# Changes to a minibinder against an IrrE N-terminal-like protein

The target is an IrrE N-terminal-like domain-containing protein from Paenibacillaceae.

Target sequence: MAIKQLVNQIVRKYGTNNPFKIASQKNIIVLFEPLGGMMGYFNTYKRIPMIHINEDLDEHDQKYTCAHELGHAFQHRNVNTPFLKRNTLQSIDKIEREANQFAVELLIPDKLLLEGMTIYEAASRCGVPEEVAHLKKPTKRSFWKDDDSYINF

Starting binder sequence: DLLDEIIKNADKYKKFFSSDDVDEVVKLMAKLAKAVKKRKGKDDDDDYLSESTFEAIVEVLVQILDMKNPKSLISVISFLKRRLKKLQ

Here is the predicted structure of the unmutated complex.
Amino acid sequence: MAIKQLVNQIVRKYGTNNPFKIASQKNIIVLFEPLGGMMGYFNTYKRIPMIHINEDLDEHDQKYTCAHELGHAFQHRNVNTPFLKRNTLQSIDKIEREANQFAVELLIPDKLLLEGMTIYEAASRCGVPEEVAHLKKPTKRSFWKDDDSYINF
Amino acid sequence: DLLDEIIKNADKYKKFFSSDDVDEVVKLMAKLAKAVKKRKGKDDDDDYLSESTFEAIVEVLVQILDMKNPKSLISVISFLKRRLKKLQ
């Protein structure tokens, strides 16, 4: 299943794209704690799923971090992200890309782009770092949208 | 036991957390403890409501109270409410 399709199902199921509300509804404890230079991580402590967020991050970065760690919770349940960083470079790159893709799709609603907002404006508004904004995938549009002419592109 | 110490020290935690949040988490933990005790003696060994899972939740709660972070306590309250709702 493509990450956009997964995110769309999650938003429909939980009625929100707010990662903190989704974590709560999925029975994940969210901890805010000192993490130094690390932004966050996901783990399971004795069968309790937990998202850890660096308490020193600003509000936008905490929200992005929560969305990124939710990506691990939905896609990489049995993986401890800080631990993988020491084990393999290739695996870390793929898993972190998938978590970033999930976060971008979750935090930037497709409707903002369909209403004409640029990806850069949408990312800034939604708290998505510019470096990952390009991960947002386009949404298909209907061909019949106007009078009798084909007009989209 | 760790839960009894949390209950005895509730007024101390109210210096750092909202009184309503401390009262709520104590109430929810007591309800969960009763639910865990009711399931002892059943053939059904469900880790979701097991004694070891309850002990893990108490350990997490102690960590949160020691960190003095209100956002984390609010998250645990939400977690407990949802876990108890499944019992109804």

Every structure and binding effect described here came from a prediction model, so each is a plausible estimate rather than a measurement.

## S72R

The S72R mutant was predicted to bind far more weakly than the starting design, which served as the first baseline. In the binder's fourth helix, Ser72 had rested against target Leu31 and hydrogen-bonded to the backbone of target Phe32. With arginine, the complex could not be modelled reliably. A position so close to the target's strand probably had no room for a long, charged side chain.

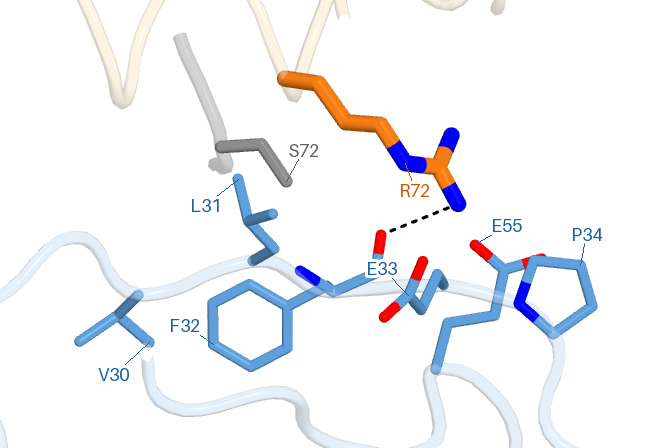
S72R near target Leu31, Phe32 and Glu33, with the old side chain in gray, the new one in orange and target residues in blue. The close-ups each come from a single predicted structure, whose polar contacts are dashed; the text counts only contacts that most of the models share.

## F79Q

F79Q came out far behind in the prediction. Binder Phe79, farther along the same helix, had lain against target Asn27, Ile29 and Ile48. Glutamine still touched Asn27 and Ile29 and added a hydrogen bond to the target backbone at Ile28, but it lost Ile48. The salt bridge from binder Asp47 to target Arg47 also disappeared. A polar bond was apparently poor compensation for a ring covering hydrophobic side chains.

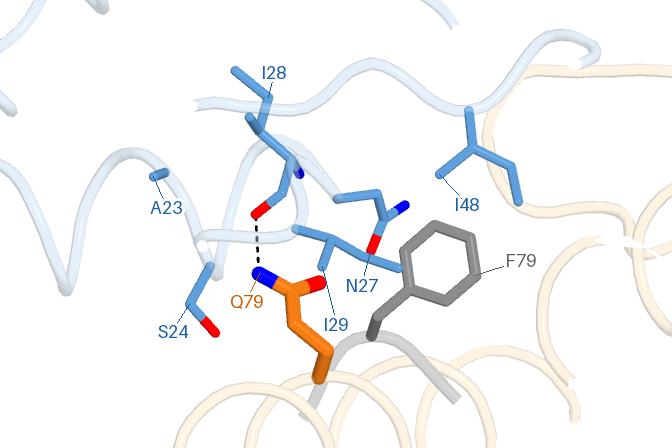
F79Q among target Asn27, Ile28, Ile29 and Ile48.

## E59P and N69R

Together, E59P and N69R were predicted to weaken binding greatly. Binder Glu59, in the third helix, had formed a hydrogen bond with target Tyr45 and a salt bridge with target Lys46. Proline kept neither and may have distorted the helix. In the following loop, binder Asn69 had contacted target Phe32 and Glu55, whereas arginine made a salt bridge to that glutamate and left Phe32. Either change could have caused the drop.

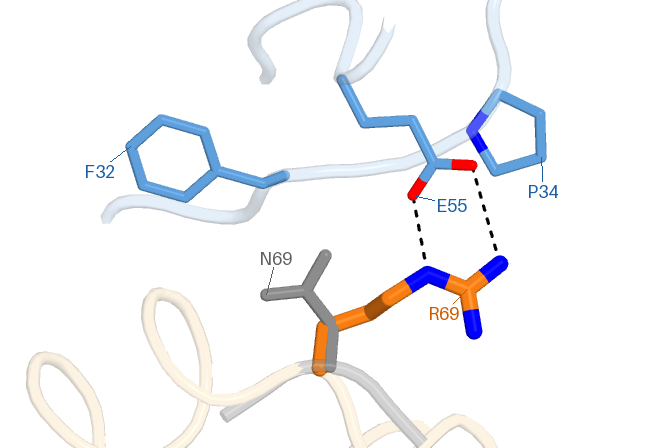
N69R beside target Phe32, Pro34 and Glu55.

## S75T and F79L

The mutant with S75T and F79L was predicted to bind more weakly. Threonine preserved the hydrogen bond from binder Ser75 to the backbone of target Val30, but leaned on target Phe32 instead of Val30. Leucine touched target Asn27, Ile28 and Ile29 and, like glutamine, missed Ile48. This hinted that hydrophobicity alone was not enough at binder position 79, although the threonine may have contributed.

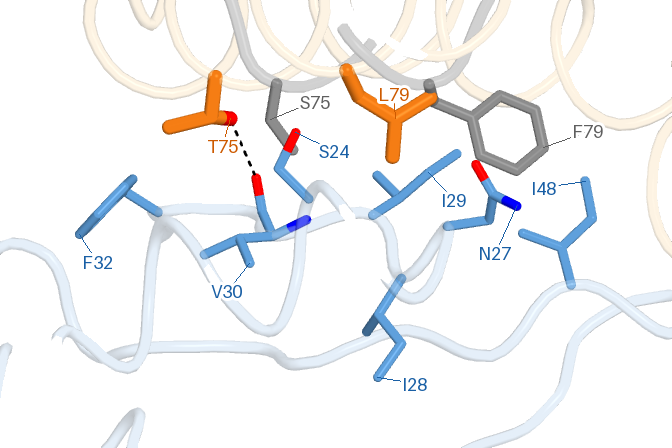
S75T and F79L with target Ile29, Val30, Phe32 and Ile48.

## E59I

E59I left predicted binding about the same, and the baseline stayed. Isoleucine only grazed target Tyr45, giving up the glutamate's hydrogen bond to it and the salt bridge to target Lys46. Those bonds therefore seemed dispensable, as polar bonds often are when water competes for them. Their loss alone was unlikely to explain the earlier result with E59P and N69R.

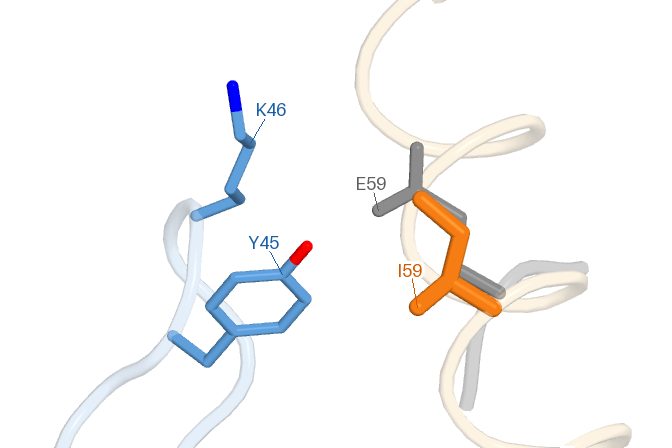
E59I next to target Tyr45 and Lys46.

## Q63K and S75N

Combining Q63K with S75N came out level with the baseline in the prediction, and neither was kept. Binder Gln63, in the third helix, had only brushed target Leu31 and Glu33, while lysine formed a salt bridge with Glu33. Asparagine at binder position 75 held the hydrogen bond to target Val30's backbone but no longer packed against that residue. The changes may each have been neutral, or may have offset one another.

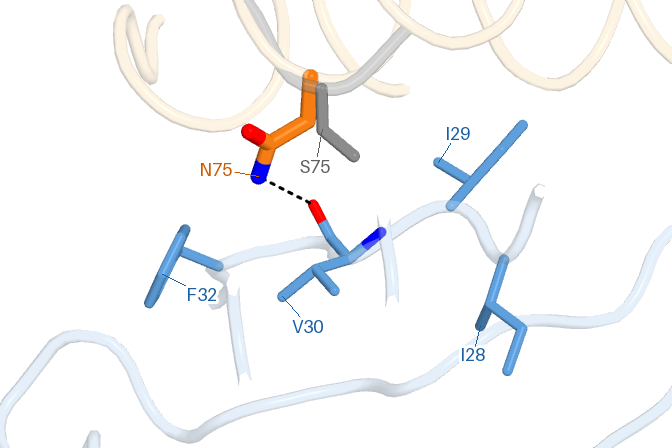
S75N near target Ile29, Val30 and Phe32.

## D47Q and I57A

The D47Q and I57A mutant was predicted to bind about as tightly as the baseline, which stayed. Glutamine in the loop before the binder's third helix dropped Asp47's salt bridge to target Arg47. Within that helix, shortening Ile57 to alanine left little contact with target Ile48. Neither interaction looked essential, so the missing salt bridge was an unlikely explanation for the earlier setbacks.

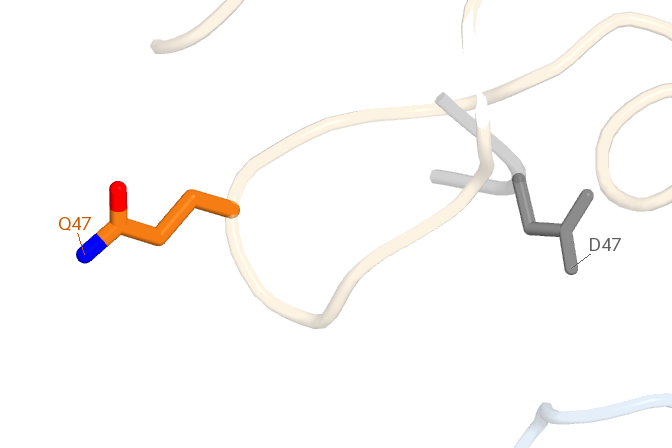
D47Q, with the old binder laid onto the new pose and no target residue close enough to be drawn.

## K71I and R83T

With K71I and R83T, the binder came out behind in the prediction. Lys71, early in its fourth helix, had lain against target Phe32 and hydrogen-bonded to target Gln62. Isoleucine kept the packing but could not make the bond. Binder position 83 hardly reached target Asn27 as either arginine or threonine. The lost bond was thus the likelier cause, though the changes were not separated.

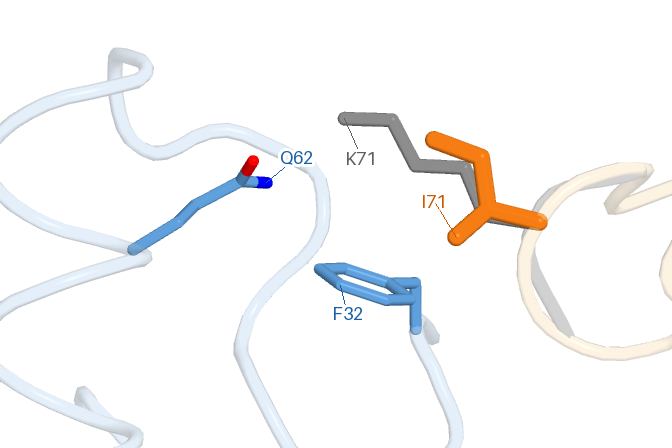
K71I beside target Phe32 and Gln62.

## I64F and R82L

Weaker binding was predicted for I64F with R82L. Phenylalanine in the binder's third helix packed against target Leu31, as Ile64 had, so the added bulk found no new partner. Near the end of the fourth helix, leucine touched target Gln25 and Asn27 but lacked Arg82's hydrogen bond to the backbone of target Ser24. Crowding or that lost bond may have outweighed new hydrogen bonds from binder Phe79's backbone and Arg83 to target Asn27.

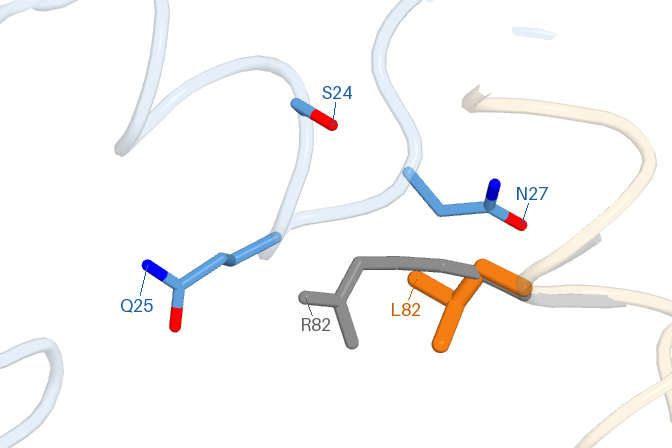
R82L with target Ser24, Gln25 and Asn27.

## N69S

N69S was predicted to bind more tightly and became the new baseline. Serine kept the hydrogen bond from this binder loop to the backbone of target Phe32, while shedding the asparagine's packing against Phe32 and its bond to target Glu55. The contacts alone did not explain the gain. Perhaps the smaller residue made the backbone bond with less strain.

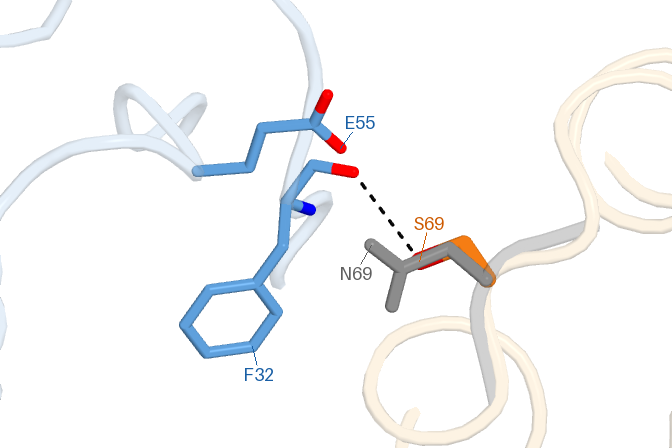
N69S near target Phe32 and Glu55.

## D45W and K71R

Adding D45W and K71R made no real difference to predicted binding, so the N69S baseline remained. Binder loop position 45 had no lasting contact with the target as either aspartate or tryptophan. Arginine at binder position 71 did what lysine had done, packing against target Phe32 and hydrogen-bonding to target Gln62. Both residues have a long stem and a tip that donates hydrogen bonds.

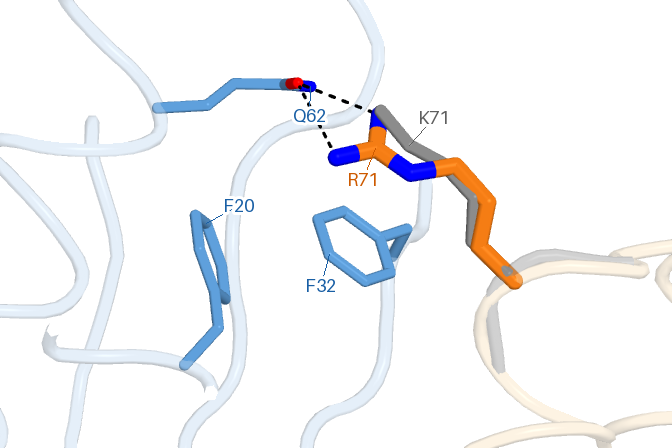
K71R with target Phe20, Phe32 and Gln62.

## S75L and F79H

The mutant carrying S75L and F79H fell far behind in the prediction. Leucine at binder position 75 touched target Val30 and Phe32 but could not replace the serine's hydrogen bond to the target backbone. Histidine, a smaller and more polar ring than phenylalanine, reached target Asn27 and Ile29 but not Ile48. Both losses were plausible causes, and the second echoed the glutamine and leucine mutants at position 79.

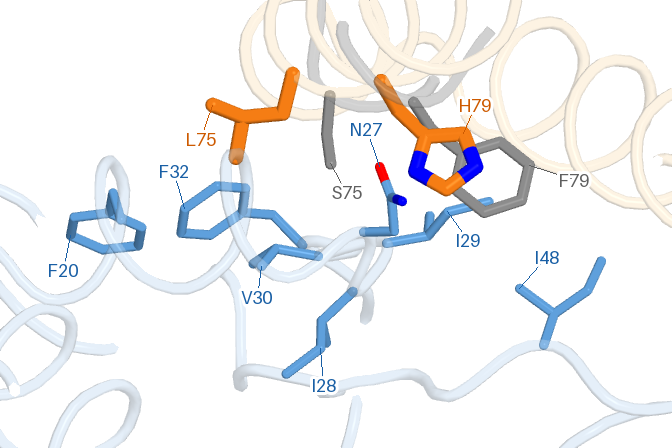
S75L and F79H among target Asn27, Ile29, Val30, Phe32 and Ile48.

## I64R and S69T

I64R with S69T was predicted to bind much more weakly. Binder Ile64 had packed against target Leu31, and binder Ser69 had bonded to the backbone of target Phe32, but the mutant gave no dependable arrangement of the two proteins. Placing a charge against leucine seemed the more disruptive change, although threonine's extra methyl group could also have crowded the loop.

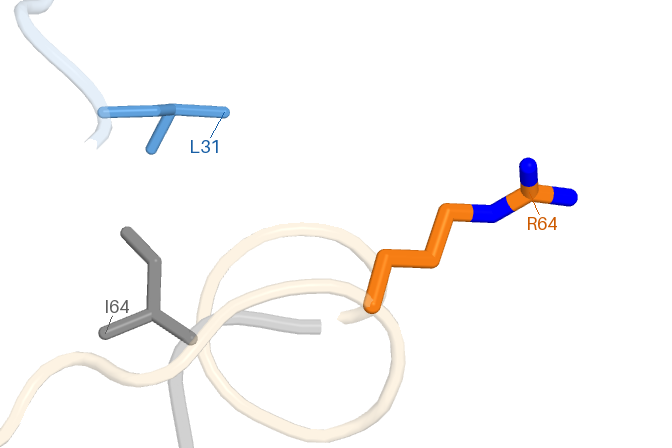
I64R near target Leu31, with the mutant laid onto the earlier design's pose.

## K71R

On its own, K71R came out even with the baseline in the prediction and was not kept. The binder's arginine again reproduced the lysine's contacts with target Phe32 and Gln62, suggesting that the two were interchangeable here.

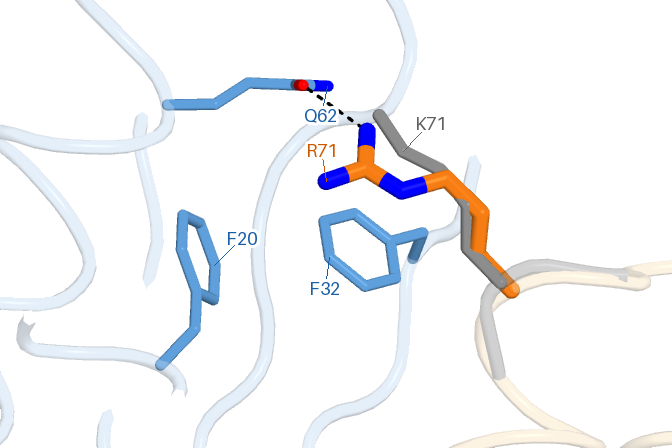
K71R alongside target Phe20, Phe32 and Gln62.

## A56G and K71R

Paired with K71R, A56G came out ahead in the prediction, and both changes entered the baseline. Ala56, in the binder's third helix, had packed against target Tyr45 and Lys46, whereas glycine only skimmed them and target Ile48. Nearby, binder Thr53 gained a hydrogen bond to the backbone of target Lys46. Binder Arg71 kept the usual contacts and had been neutral alone, so the gain probably came from glycine. Removing the methyl group may have let the helix settle closer to the target.

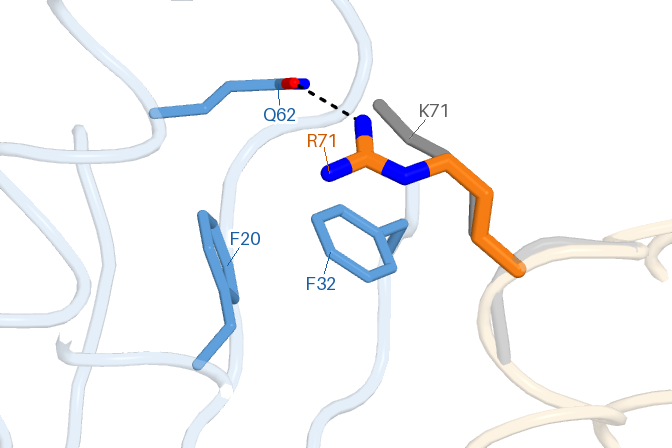
K71R, from the mutant that also carried A56G, with target Phe20, Phe32 and Gln62.

## F79Y

Predicted binding was essentially unchanged by F79Y, and the baseline kept phenylalanine. The binder's tyrosine covered target Asn27, Ile29 and Ile48 just as Phe79 had. Unlike glutamine, leucine and histidine, it preserved the Ile48 contact, which supported the idea that this site suited a large aromatic ring. The hydroxyl offered no evident benefit.

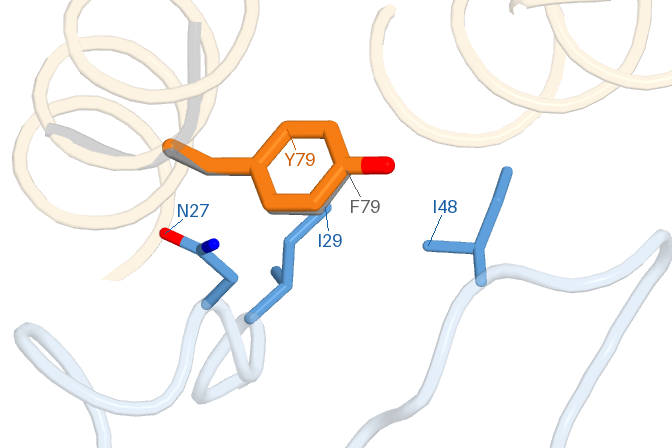
F79Y against target Asn27, Ile29 and Ile48.

## S18P and F79Y

S18P with F79Y also tied with the baseline in the prediction and was not carried forward. Binder position 18 lay in a loop with no persistent target contact before or after the change. Binder Tyr79 made the same contacts as it had alone, so the proline appeared to have little effect.

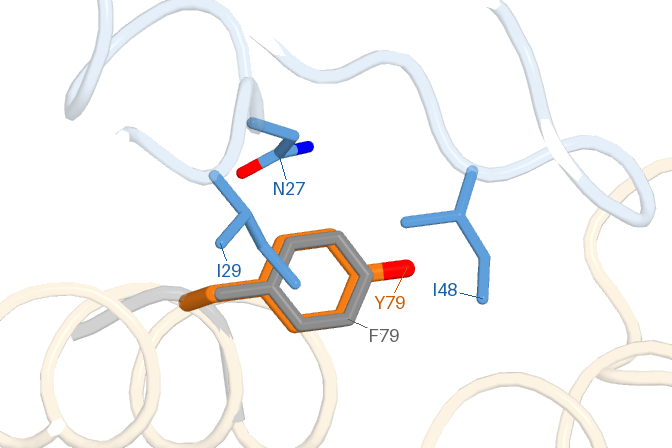
F79Y, from the mutant that also carried S18P, with target Asn27, Ile29 and Ile48.

## Y48M and K81R

The Y48M and K81R mutant was predicted to bind much like the baseline, which stayed. Tyr48, in a binder loop, had made no stable target contact, and methionine only just reached target Ile48. Neither lysine nor arginine at position 81 of the binder's fourth helix engaged the target. Both changes were probably too peripheral to matter.

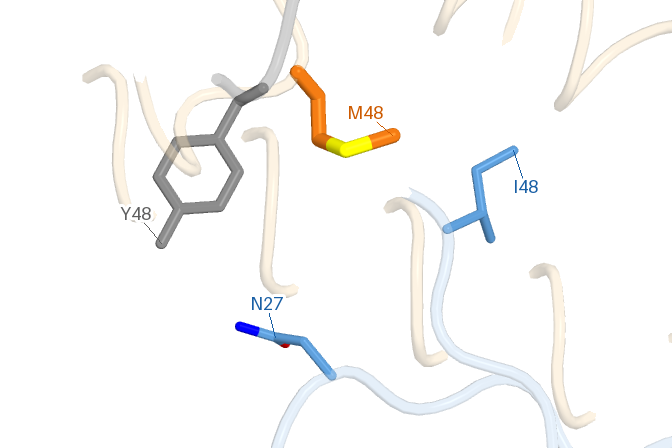
Y48M near target Asn27 and Ile48.

## The resulting design

The best design carried A56G, N69S and K71R. It was predicted to bind more tightly than the starting binder, and its interface was modelled with confidence.

Final binder sequence: DLLDEIIKNADKYKKFFSSDDVDEVVKLMAKLAKAVKKRKGKDDDDDYLSESTFEGIVEVLVQILDMKSPRSLISVISFLKRRLKKLQ

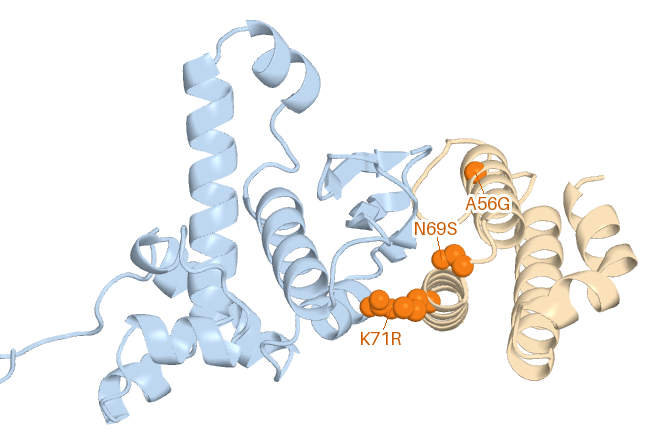
The whole final complex, with the target in pale blue, the binder in pale orange and the side chains that differ from the start as orange spheres.

## What the predictions favored

The predictions favored a binder that followed the target's strand from Ile29 to Glu33, bonding to its backbone and covering its hydrophobic side chains. Small polar residues suited this role: binder Ser69 and Ser72 bonded to the backbone of target Phe32, and Ser75 to that of target Val30. Asparagine appeared acceptable at position 75. Binder position 79 called for phenylalanine or tyrosine, spanning target Asn27, Ile29 and Ile48. Binder Ile64, Val76 and Val60 supplied packing against target Leu31, Ile29 and Met50, respectively, though the two valines were never varied.

Around this core, the predictions favored lysine or arginine at binder position 71 to reach target Phe32 and Gln62. Binder Arg82 seemed worth keeping for its bond to the backbone of target Ser24. Glycine was preferred to alanine at binder position 56, apparently allowing Thr53 to bond to the backbone of target Lys46.

The clearest changes to avoid were arginine at binder position 72 and glutamine at 79. Less certainly, because they came paired with other changes, the predictions disfavored leucine or histidine at 79, leucine at 75, arginine or phenylalanine at 64, isoleucine at 71, proline at 59 and arginine at 69. Adding or removing peripheral salt bridges appeared to matter much less than a close fit along the target's strand.